Nanobody recognition of an Asn/Gln amidotransferase domain-containing protein

The target was the Asn/Gln amidotransferase domain-containing protein of Octactis speculum, in a sequence that may be a single domain of it: MTSPRPLTSSPRKSPASIVEEEGWRQVTDAAELEAIAWAVLDGHSDDVIQWRTATETKQKKRAGKILKFLVGAGMKSTKGLAAPQRLQQAIETALAAQRQTPFV
The binder was a nanobody of 122 residues, which began as: QVQLVESGGGLVQAGASLRLSCAASGSISNYRVNLMGWYRQAPGKQRELVAAIVNVRDTINYADSVKGRFTISRDRAKNMVYLQMNSLKPEDTAVYYCNFKSFSWGGRSESWGQGTQVTVSS

The two are predicted to dock like this:
Amino acid sequence: MTSPRPLTSSPRKSPASIVEEEGWRQVTDAAELEAIAWAVLDGHSDDVIQWRTATETKQKKRAGKILKFLVGAGMKSTKGLAAPQRLQQAIETALAAQRQTPFV
Amino acid sequence: QVQLVESGGGLVQAGASLRLSCAASGSISNYRVNLMGWYRQAPGKQRELVAAIVNVRDTINYADSVKGRFTISRDRAKNMVYLQMNSLKPEDTAVYYCNFKSFSWGGRSESWGQGTQVTVSS
């Protein structure tokens, strides 16, 4: 009888390394939320540039629309398993950080 | 694919130190955003985060139970991640797993090592 595929909460035995499928577990770890935020920004660099321009020129409504779009992209990439408010905060933090040390 | 190999576990007495190493190999450079770290699982308990480092700004997160005693670090050139464990306690006894998460637009992947046993005796 073969062992079932391990779940994150109760692994039995694994090969030396396992590449887990695209499916998501609930995303609660702050480091993971930060990494997701950076990945969203990396995949949407034009929108990040537009957000920066809107922010610098005090176009609050435009900057807010871009932020909502980026949060939506992050929710889609986590299949809805990240808490929306925590993801939005992580994206806002990453946007603020890239203004000073551009990653994207 | 990323493969992970842990080393450095063992049996030690309370108050001692150990240093765990995790060697990552494979297509690591294909992932602009990644997270490497250590989880642990004691018998009868759920796997828990110990420490993790995000590659973009080297942001570090520790579990509260290990702050001030454990230090995570990485060697980007060698694709190594380390966990320096000082002032070990019996409650640190667990299998320690290296973890690599990669993130891209529209998805993520995750790799786990086989684990290395750390046993801390009184």
């Amino acid at each position: 009888m073969t062992s079932p595929r391990p779940l994150t909460s109760s692994p039995r035995k694994s090969p030396a390394s396992i590449v887990e499928e695209e499916g998501w577990r609930q995303v609660t770890d702050a480091a993971e939320l930060e990494a997701i935020a950076w990945a969203v920004l990396d995949g949407h660099s034009d929108d990040v540039i537009q957000w920066r321009t809107a922010t610098e020129t005090k176009q609050k409504k435009r900057a807010g629309k871009i932020l909502k779009f980026l949060v939506g992209a992050g929710m889609k990439s986590t299949k809805g398993l990240a808490a929306p408010q925590r993801l939005q905060q992580a994206i806002e933090t990453a946007l603020a950080a890239q203004r000073q040390t551009p990653f994207v | 694919q990323v493969q992970l190999v842990e080393s450095g576990g063992g049996l030690v007495q309370a108050g001692a130190s150990l240093r765990l190493s995790c060697a990552a190999s494979g297509s690591i450079s294909n992932y602009r955003v990644n997270l490497m770290g250590w989880y642990r699982q004691a018998p009868g308990k759920q796997r828990e985060l110990v420490a993790a480092i995000v590659n973009v700004r080297d942001t570090i997160n520790y579990a509260d139970s290990v702050k001030g005693r454990f230090t995570i670090s990485r060697d980007r050139a060698k694709n190594m991640v380390y966990l320096q464990m000082n002032s070990l306690k019996p409650e640190d006894t667990a299998v320690y797993y290296c973890n690599f998460k990669s993130f891209s637009w529209g998805g993520r992947s995750e790799s786990w090592g086989q684990g290395t046993q750390v046993t801390v005796s009184s």

Residues in both chains were numbered sequentially along the sequences shown, not by an antibody scheme. Structures and outcomes alike were computed, by modelling each interface and scoring it; none was measured.

The site centred on a target helix running from about A30 to D42, with small alanines, acidic E32 and E34, and W38 along it. Target G23, H44 and F103 lay in nearby loops. In the starting model, binder R32, V33 and L35 (CDR1) met this helix, with R32 paired to target D42. Binder V54, V56, R57 and T59 (CDR2) covered target A31, E34 and W38, and binder F103, W105 and R108 (CDR3) reached target I36, H44 and E32. At each step, substitutions were compared with the parent sequence, meaning the best design so far.

Step 1. The substitution was R57->N in CDR2. The parent R57 packed against target W38 and A97. With R57->N engineered in, the target was predicted to find the binder a looser partner, so the parent sequence was kept. The model gave N57 no reliable placement. Asparagine is shorter and uncharged, and it probably could not cover W38 as the long arginine had.

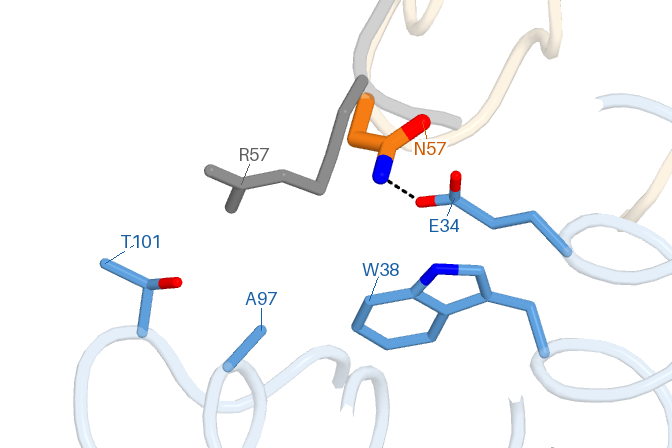
Close-up of binder R57->N, with the old side chain in gray, the new one in orange and target E34, W38, A97 and T101 in blue. Each close-up shows one of several predicted models, with close polar atoms joined by dashes; the discussion ignores those that don't recur across predictions.

Step 2. The substitution was E110->N, late in CDR3. E110 made only slight contact with target I18, V19 and E20. Set against the parent sequence, E110->N was predicted to be equivalent, and it was not carried forward. N110 held no lasting contact, the pose shifted, and two contacts disappeared elsewhere: V54 with target A31, and the R108 hydrogen bond to the backbone of target G23. Since E110 had contributed little contact, little was probably at stake in replacing it.

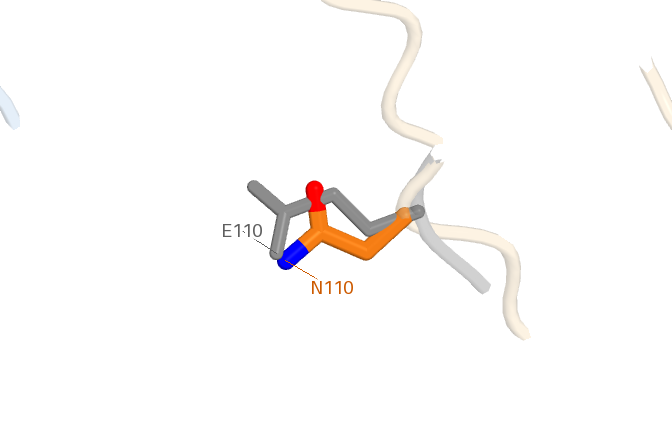
Binder E110->N, with the old binder laid onto the new pose and no target residue close enough to be drawn.

Step 3. Two substitutions were made together, R32->K in CDR1 and G106->H in CDR3. R32 packed on target D42 and F103 and formed a salt bridge with D42; G106 had no steady contact. Were the binder to take on both, the predicted result would be no change in binding, and the parent sequence stood. K32 kept the salt bridge, as its positive charge would allow, while H106 found no steady partner and the pose shifted.

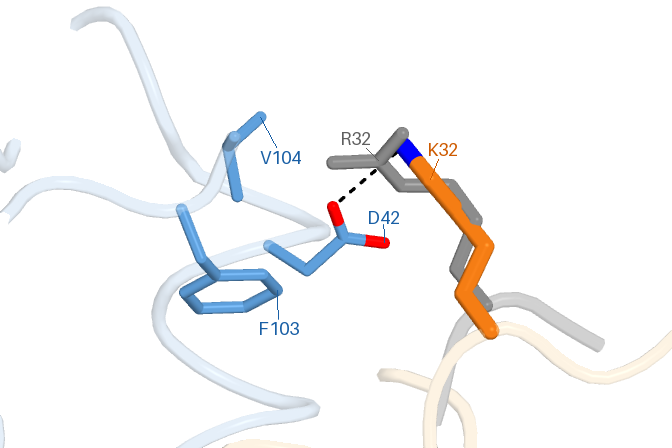
Close-up of binder R32->K beside target D42, F103 and V104.

Step 4. The pair was V33->L in CDR1 and F103->L in CDR3. V33 packed on target A35, W38, A39 and F103, while binder F103 packed on target E32, A35 and I36. In the double variant, recognition of the target was predicted to be far poorer, and the parent sequence was retained. Neither leucine was placed with confidence. Both remained hydrophobic, so the loss may reflect shape more than greasiness, but the pair cannot show which change did the harm.

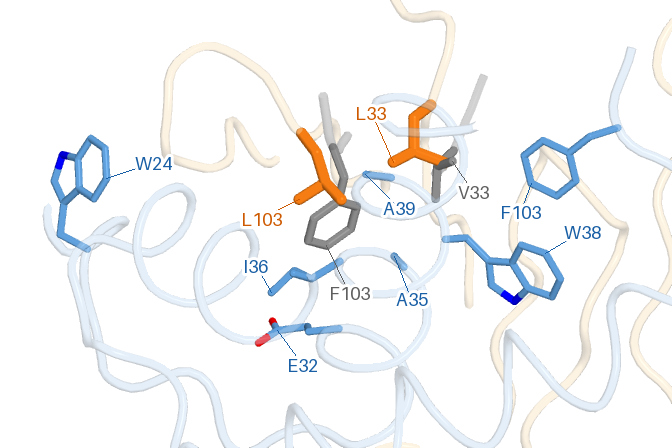
Close-up of binder V33->L and F103->L with target W24, E32, A35, I36, W38, A39 and F103.

Step 5. The substitution was G106->P in CDR3, at a residue with no steady target contact. Per the model, G106->P probably enhanced recognition of the target, and it was carried into a new parent sequence. P106 itself only grazed target S77. The pose shifted, and the gains lay elsewhere: R32 and R57 formed hydrogen bonds to the backbone of target F103 and T101 respectively, and W105 packed on target V40. Proline is stiffer than glycine, which may have steadied the loop, though the contacts do not prove it.

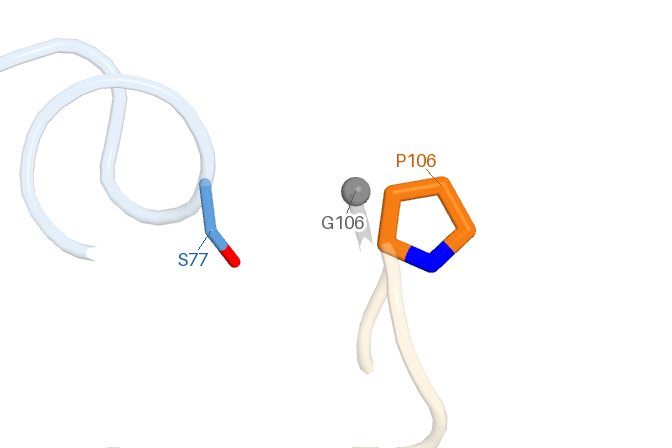
Close-up of binder G106->P beside target S77.

Step 6. Position 57 was revisited with R57->D. In the new parent, R57 packed on target W38 and hydrogen-bonded to the backbone of target T101. With R57->D engineered in, the target was expected to find the binder a much looser partner, and the parent sequence was unchanged. D57 had no dependable pose. Aspartate is short and reverses the charge, so it probably could not replace the arginine's reach.

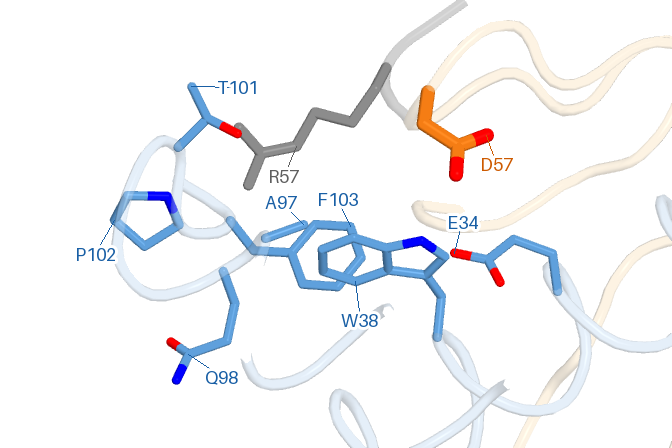
Close-up of binder R57->D with target E34, W38, A97, Q98, T101, P102 and F103.

Step 7. The pair was T59->R in CDR2 and S109->G in CDR3. T59 packed on target E34 and hydrogen-bonded to it; S109 had no steady contact. Measured against the parent sequence, the double variant was predicted to be far worse and was dropped. Neither new residue was placed reliably. Arginine's charge should suit E34, so its bulk is a likelier problem, but this pair alone could not assign the blame.

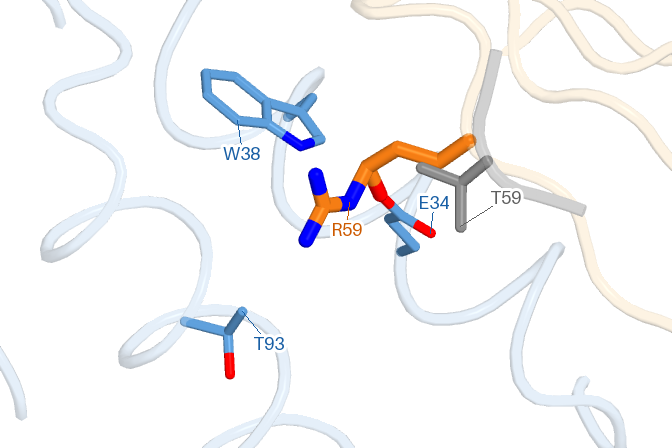
Close-up of binder T59->R with target E34, W38 and T93.

Step 8. T59->R was then tried alone, again replacing the threonine that packed on and hydrogen-bonded to target E34. Were the binder to take on T59->R, the expected result would be a large loss of binding, and the parent sequence remained. R59 again lacked a trustworthy pose. The arginine was therefore enough by itself to cause a large predicted loss, which suggests that opposite charge did not compensate for the extra size.

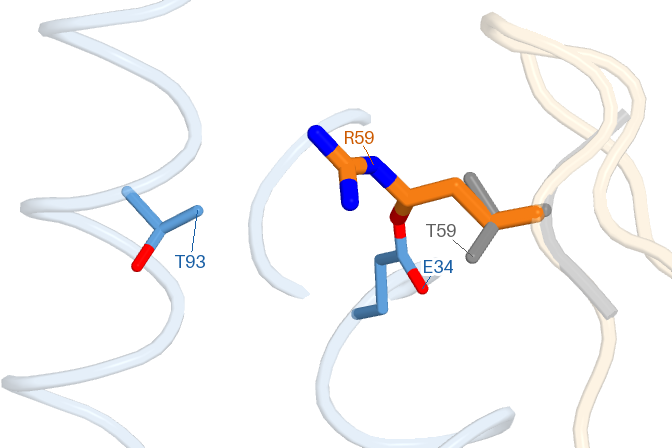
Close-up of binder T59->R, tried alone, with target E34 and T93.

Step 9. The substitution was V56->L in CDR2. V56 packed on target W38 and F103. In the V56->L variant, recognition of the target was predicted to be far poorer, and the parent sequence was kept. L56 was not placed with confidence. Both side chains are hydrophobic, so the slightly larger leucine may simply have fitted badly beside the two target rings.

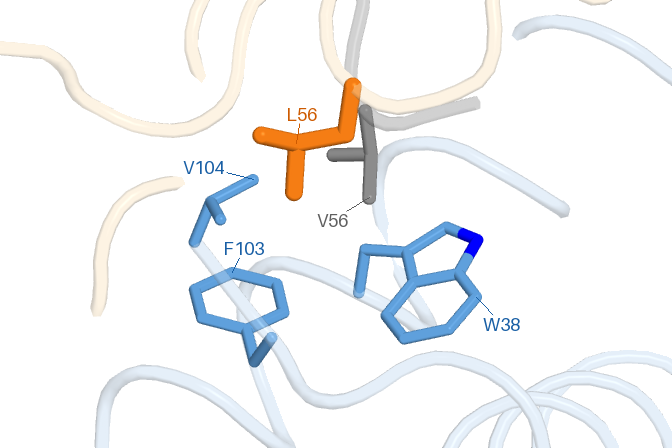
Close-up of binder V56->L with target W38, F103 and V104.

Step 10. Binder F103->M was tried alone in CDR3, where F103 packed on target E32, A35 and I36. Per the model, F103->M probably impaired recognition of the target, so the phenylalanine stayed. M103 still packed on E32 and A35 but not I36. The pose shifted; Y39 gained a hydrogen bond to target D29, while R32 lost its contacts with target F103 and L35 lost target A31. Methionine is hydrophobic but lacks an aromatic ring, which may have mattered here.

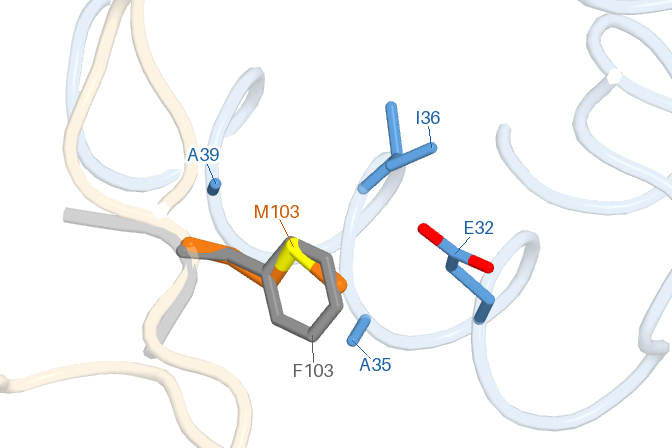
Close-up of binder F103->M with target E32, A35, I36 and A39.

Step 11. The substitution was E110->L. E110 now brushed target L7 and V19. With E110->L engineered in, the target was predicted to find the binder a looser partner, and the parent sequence was retained. L110 made no steady contact. The pose shifted: L35 gained target A35, but R32 lost packing on D42 and its hydrogen bond to the backbone of target F103, and V33 lost A35. A greasy side chain without a partner probably offered nothing to offset those losses.

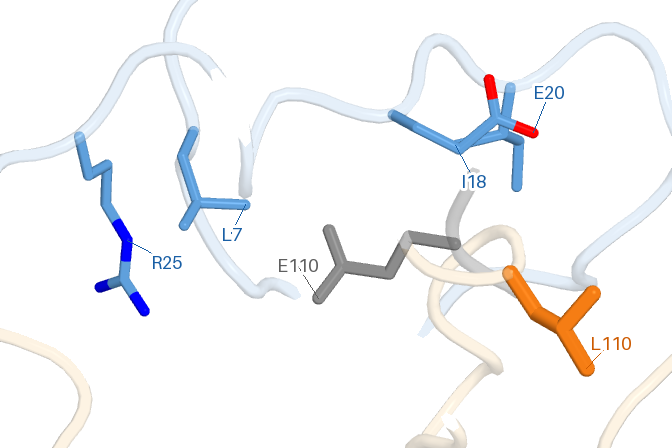
Close-up of binder E110->L with target L7, I18, E20 and R25.

Step 12. Two substitutions came together, W105->F in CDR3 and S111->T near its end. W105 packed on target V40, G43, H44, A73 and S77; S111 had no steady contact. Set against the parent sequence, the pair was predicted to be better, and both became part of the new parent. F105 packed on target A39, V40, H44, A73 and S77, while T111 still touched nothing steadily. E110 now sat near target E20, a like charge. The smaller ring may have settled better, but the two changes were not separated.

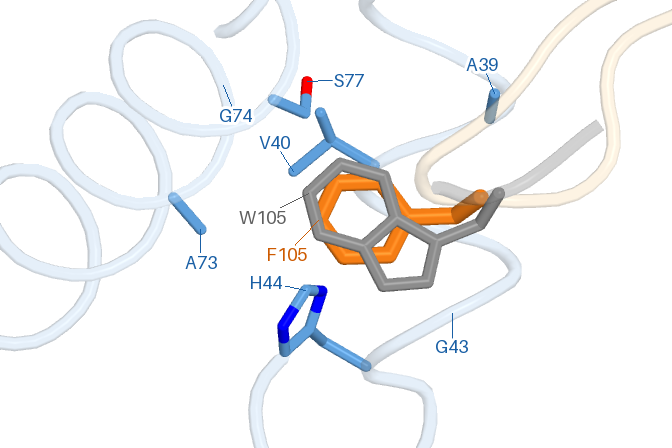
Close-up of binder W105->F with target A39, V40, G43, H44, A73, G74 and S77.

Step 13. The pair was L35->K in CDR1 and F103->W in CDR3. L35 packed on target A31 and E32, and binder F103 on target W24, E32, A35, I36 and A39. Were the binder to take on both, the predicted result would be a large loss of binding, and the parent sequence stood. Neither new side chain had a reliable pose. Lysine brings charge to a largely hydrophobic spot and tryptophan adds bulk; either could be responsible.

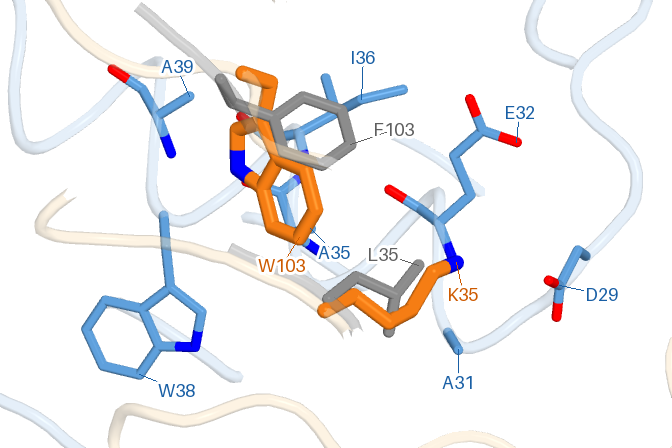
Close-up of binder F103->W and L35->K, the variant laid onto the earlier design's pose, with target D29, A31, E32, A35, I36, W38 and A39.

Step 14. The pair was E110->H and T111->W in CDR3. E110 formed a salt bridge with target R25 while lying near the like charge of E20; T111 had no steady contact. In the double variant, recognition of the target was predicted to be poorer, and neither change was kept. H110 hydrogen-bonded to target E22, packed on it, and paired backbone to backbone with E20. W111 packed on target V19, and N61 gained a hydrogen bond to D29, but K101 lost its packing on E32. Losing the R25 salt bridge may have contributed, though the added contacts leave the result only partly explained.

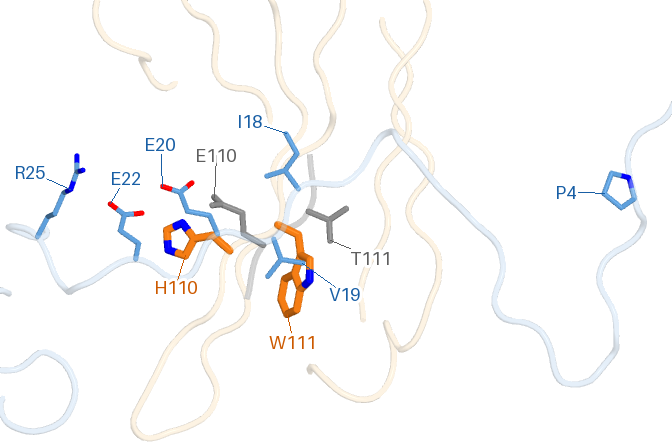
Close-up of binder E110->H and T111->W with target P4, I18, V19, E20, E22 and R25.

Step 15. The substitution was F105->T in CDR3, replacing the ring that packed on target A39, V40, H44, A73 and S77. Per the model, F105->T probably impaired recognition of the target severely, and the parent sequence was kept. T105 made no steady contact and the pose shifted. V33 gained target A39, but R32 lost its hydrogen bond to the backbone of target F103 and V54 lost E34. Threonine is small and polar, and probably could not fill the space the ring had occupied.

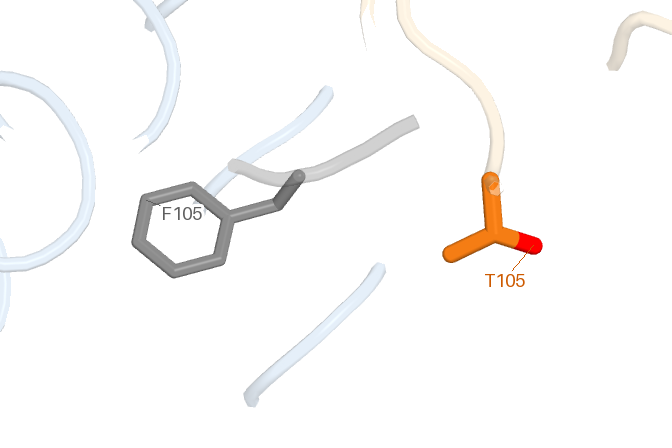
Binder F105->T, with the old binder laid onto the new pose and no target residue close enough to be drawn.

Step 16. The substitution was N61->Y in CDR2, where N61 packed on target A31. With N61->Y engineered in, the target was predicted to find the binder a tighter partner, and the tyrosine was carried forward. Y61 packed on target A30, A31 and E34 and hydrogen-bonded to E34. Its larger ring and polar hydroxyl probably suited a surface where small alanines adjoin an acid.

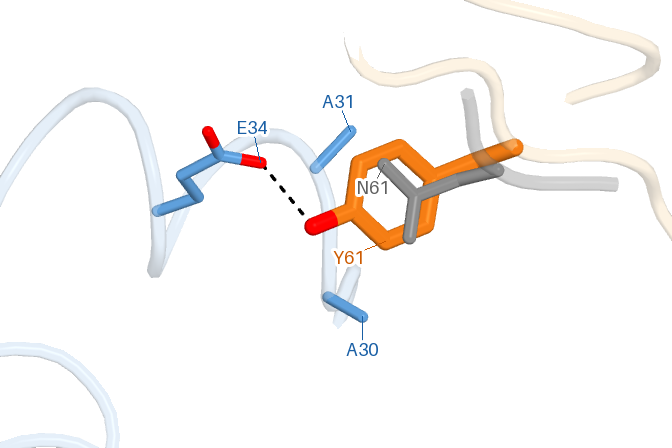
Close-up of binder N61->Y with target A30, A31 and E34.

The overall best was thus the parent sequence after step 16, carrying N61->Y, W105->F, G106->P and S111->T. It was predicted to be far better than the starting design, with a confidently modelled interface: QVQLVESGGGLVQAGASLRLSCAASGSISNYRVNLMGWYRQAPGKQRELVAAIVNVRDTIYYADSVKGRFTISRDRAKNMVYLQMNSLKPEDTAVYYCNFKSFSFPGRSETWGQGTQVTVSS

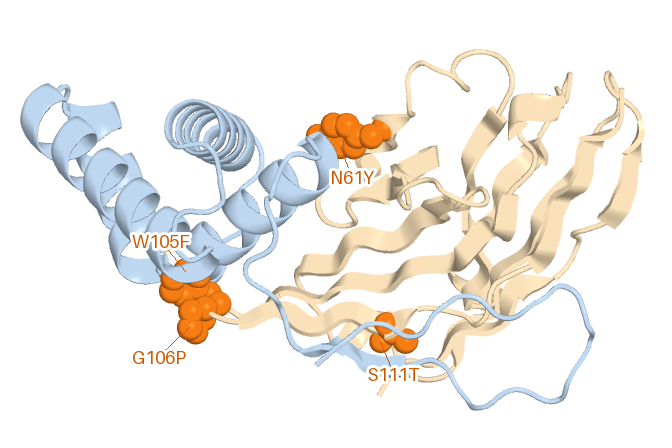
The whole final complex, with the target in pale blue, the binder in pale orange and the side chains that differ from the start as orange spheres.

For this target, the predictions favored a binder that laid compact hydrophobic and aromatic groups along the A30 to D42 helix, with polar groups at its edges. In CDR2, they favored valine at 56, threonine at 59 beside target E34, and tyrosine at 61. They also favored arginine at 57, where both shorter replacements lost ground. In CDR3, phenylalanine at 103 outdid methionine when tested alone; leucine and tryptophan there failed only in company with other changes. An aromatic ring at 105 looked important, since threonine cost a great deal, but the gain from phenylalanine over tryptophan came together with S111->T. Proline at 106 was favored over glycine. In CDR1, a positive charge at 32 suited target D42, and lysine seemed tolerable in the one pair that tested it. Valine at 33 and leucine at 35 kept good contacts, but neither was tested alone. Position 110 tolerated asparagine but not leucine, and histidine there was tried only alongside tryptophan at 111. What the predictions advised against was extra bulk at 56 or 59, a short side chain at 57, and loss of the aromatic ring at 103 or 105.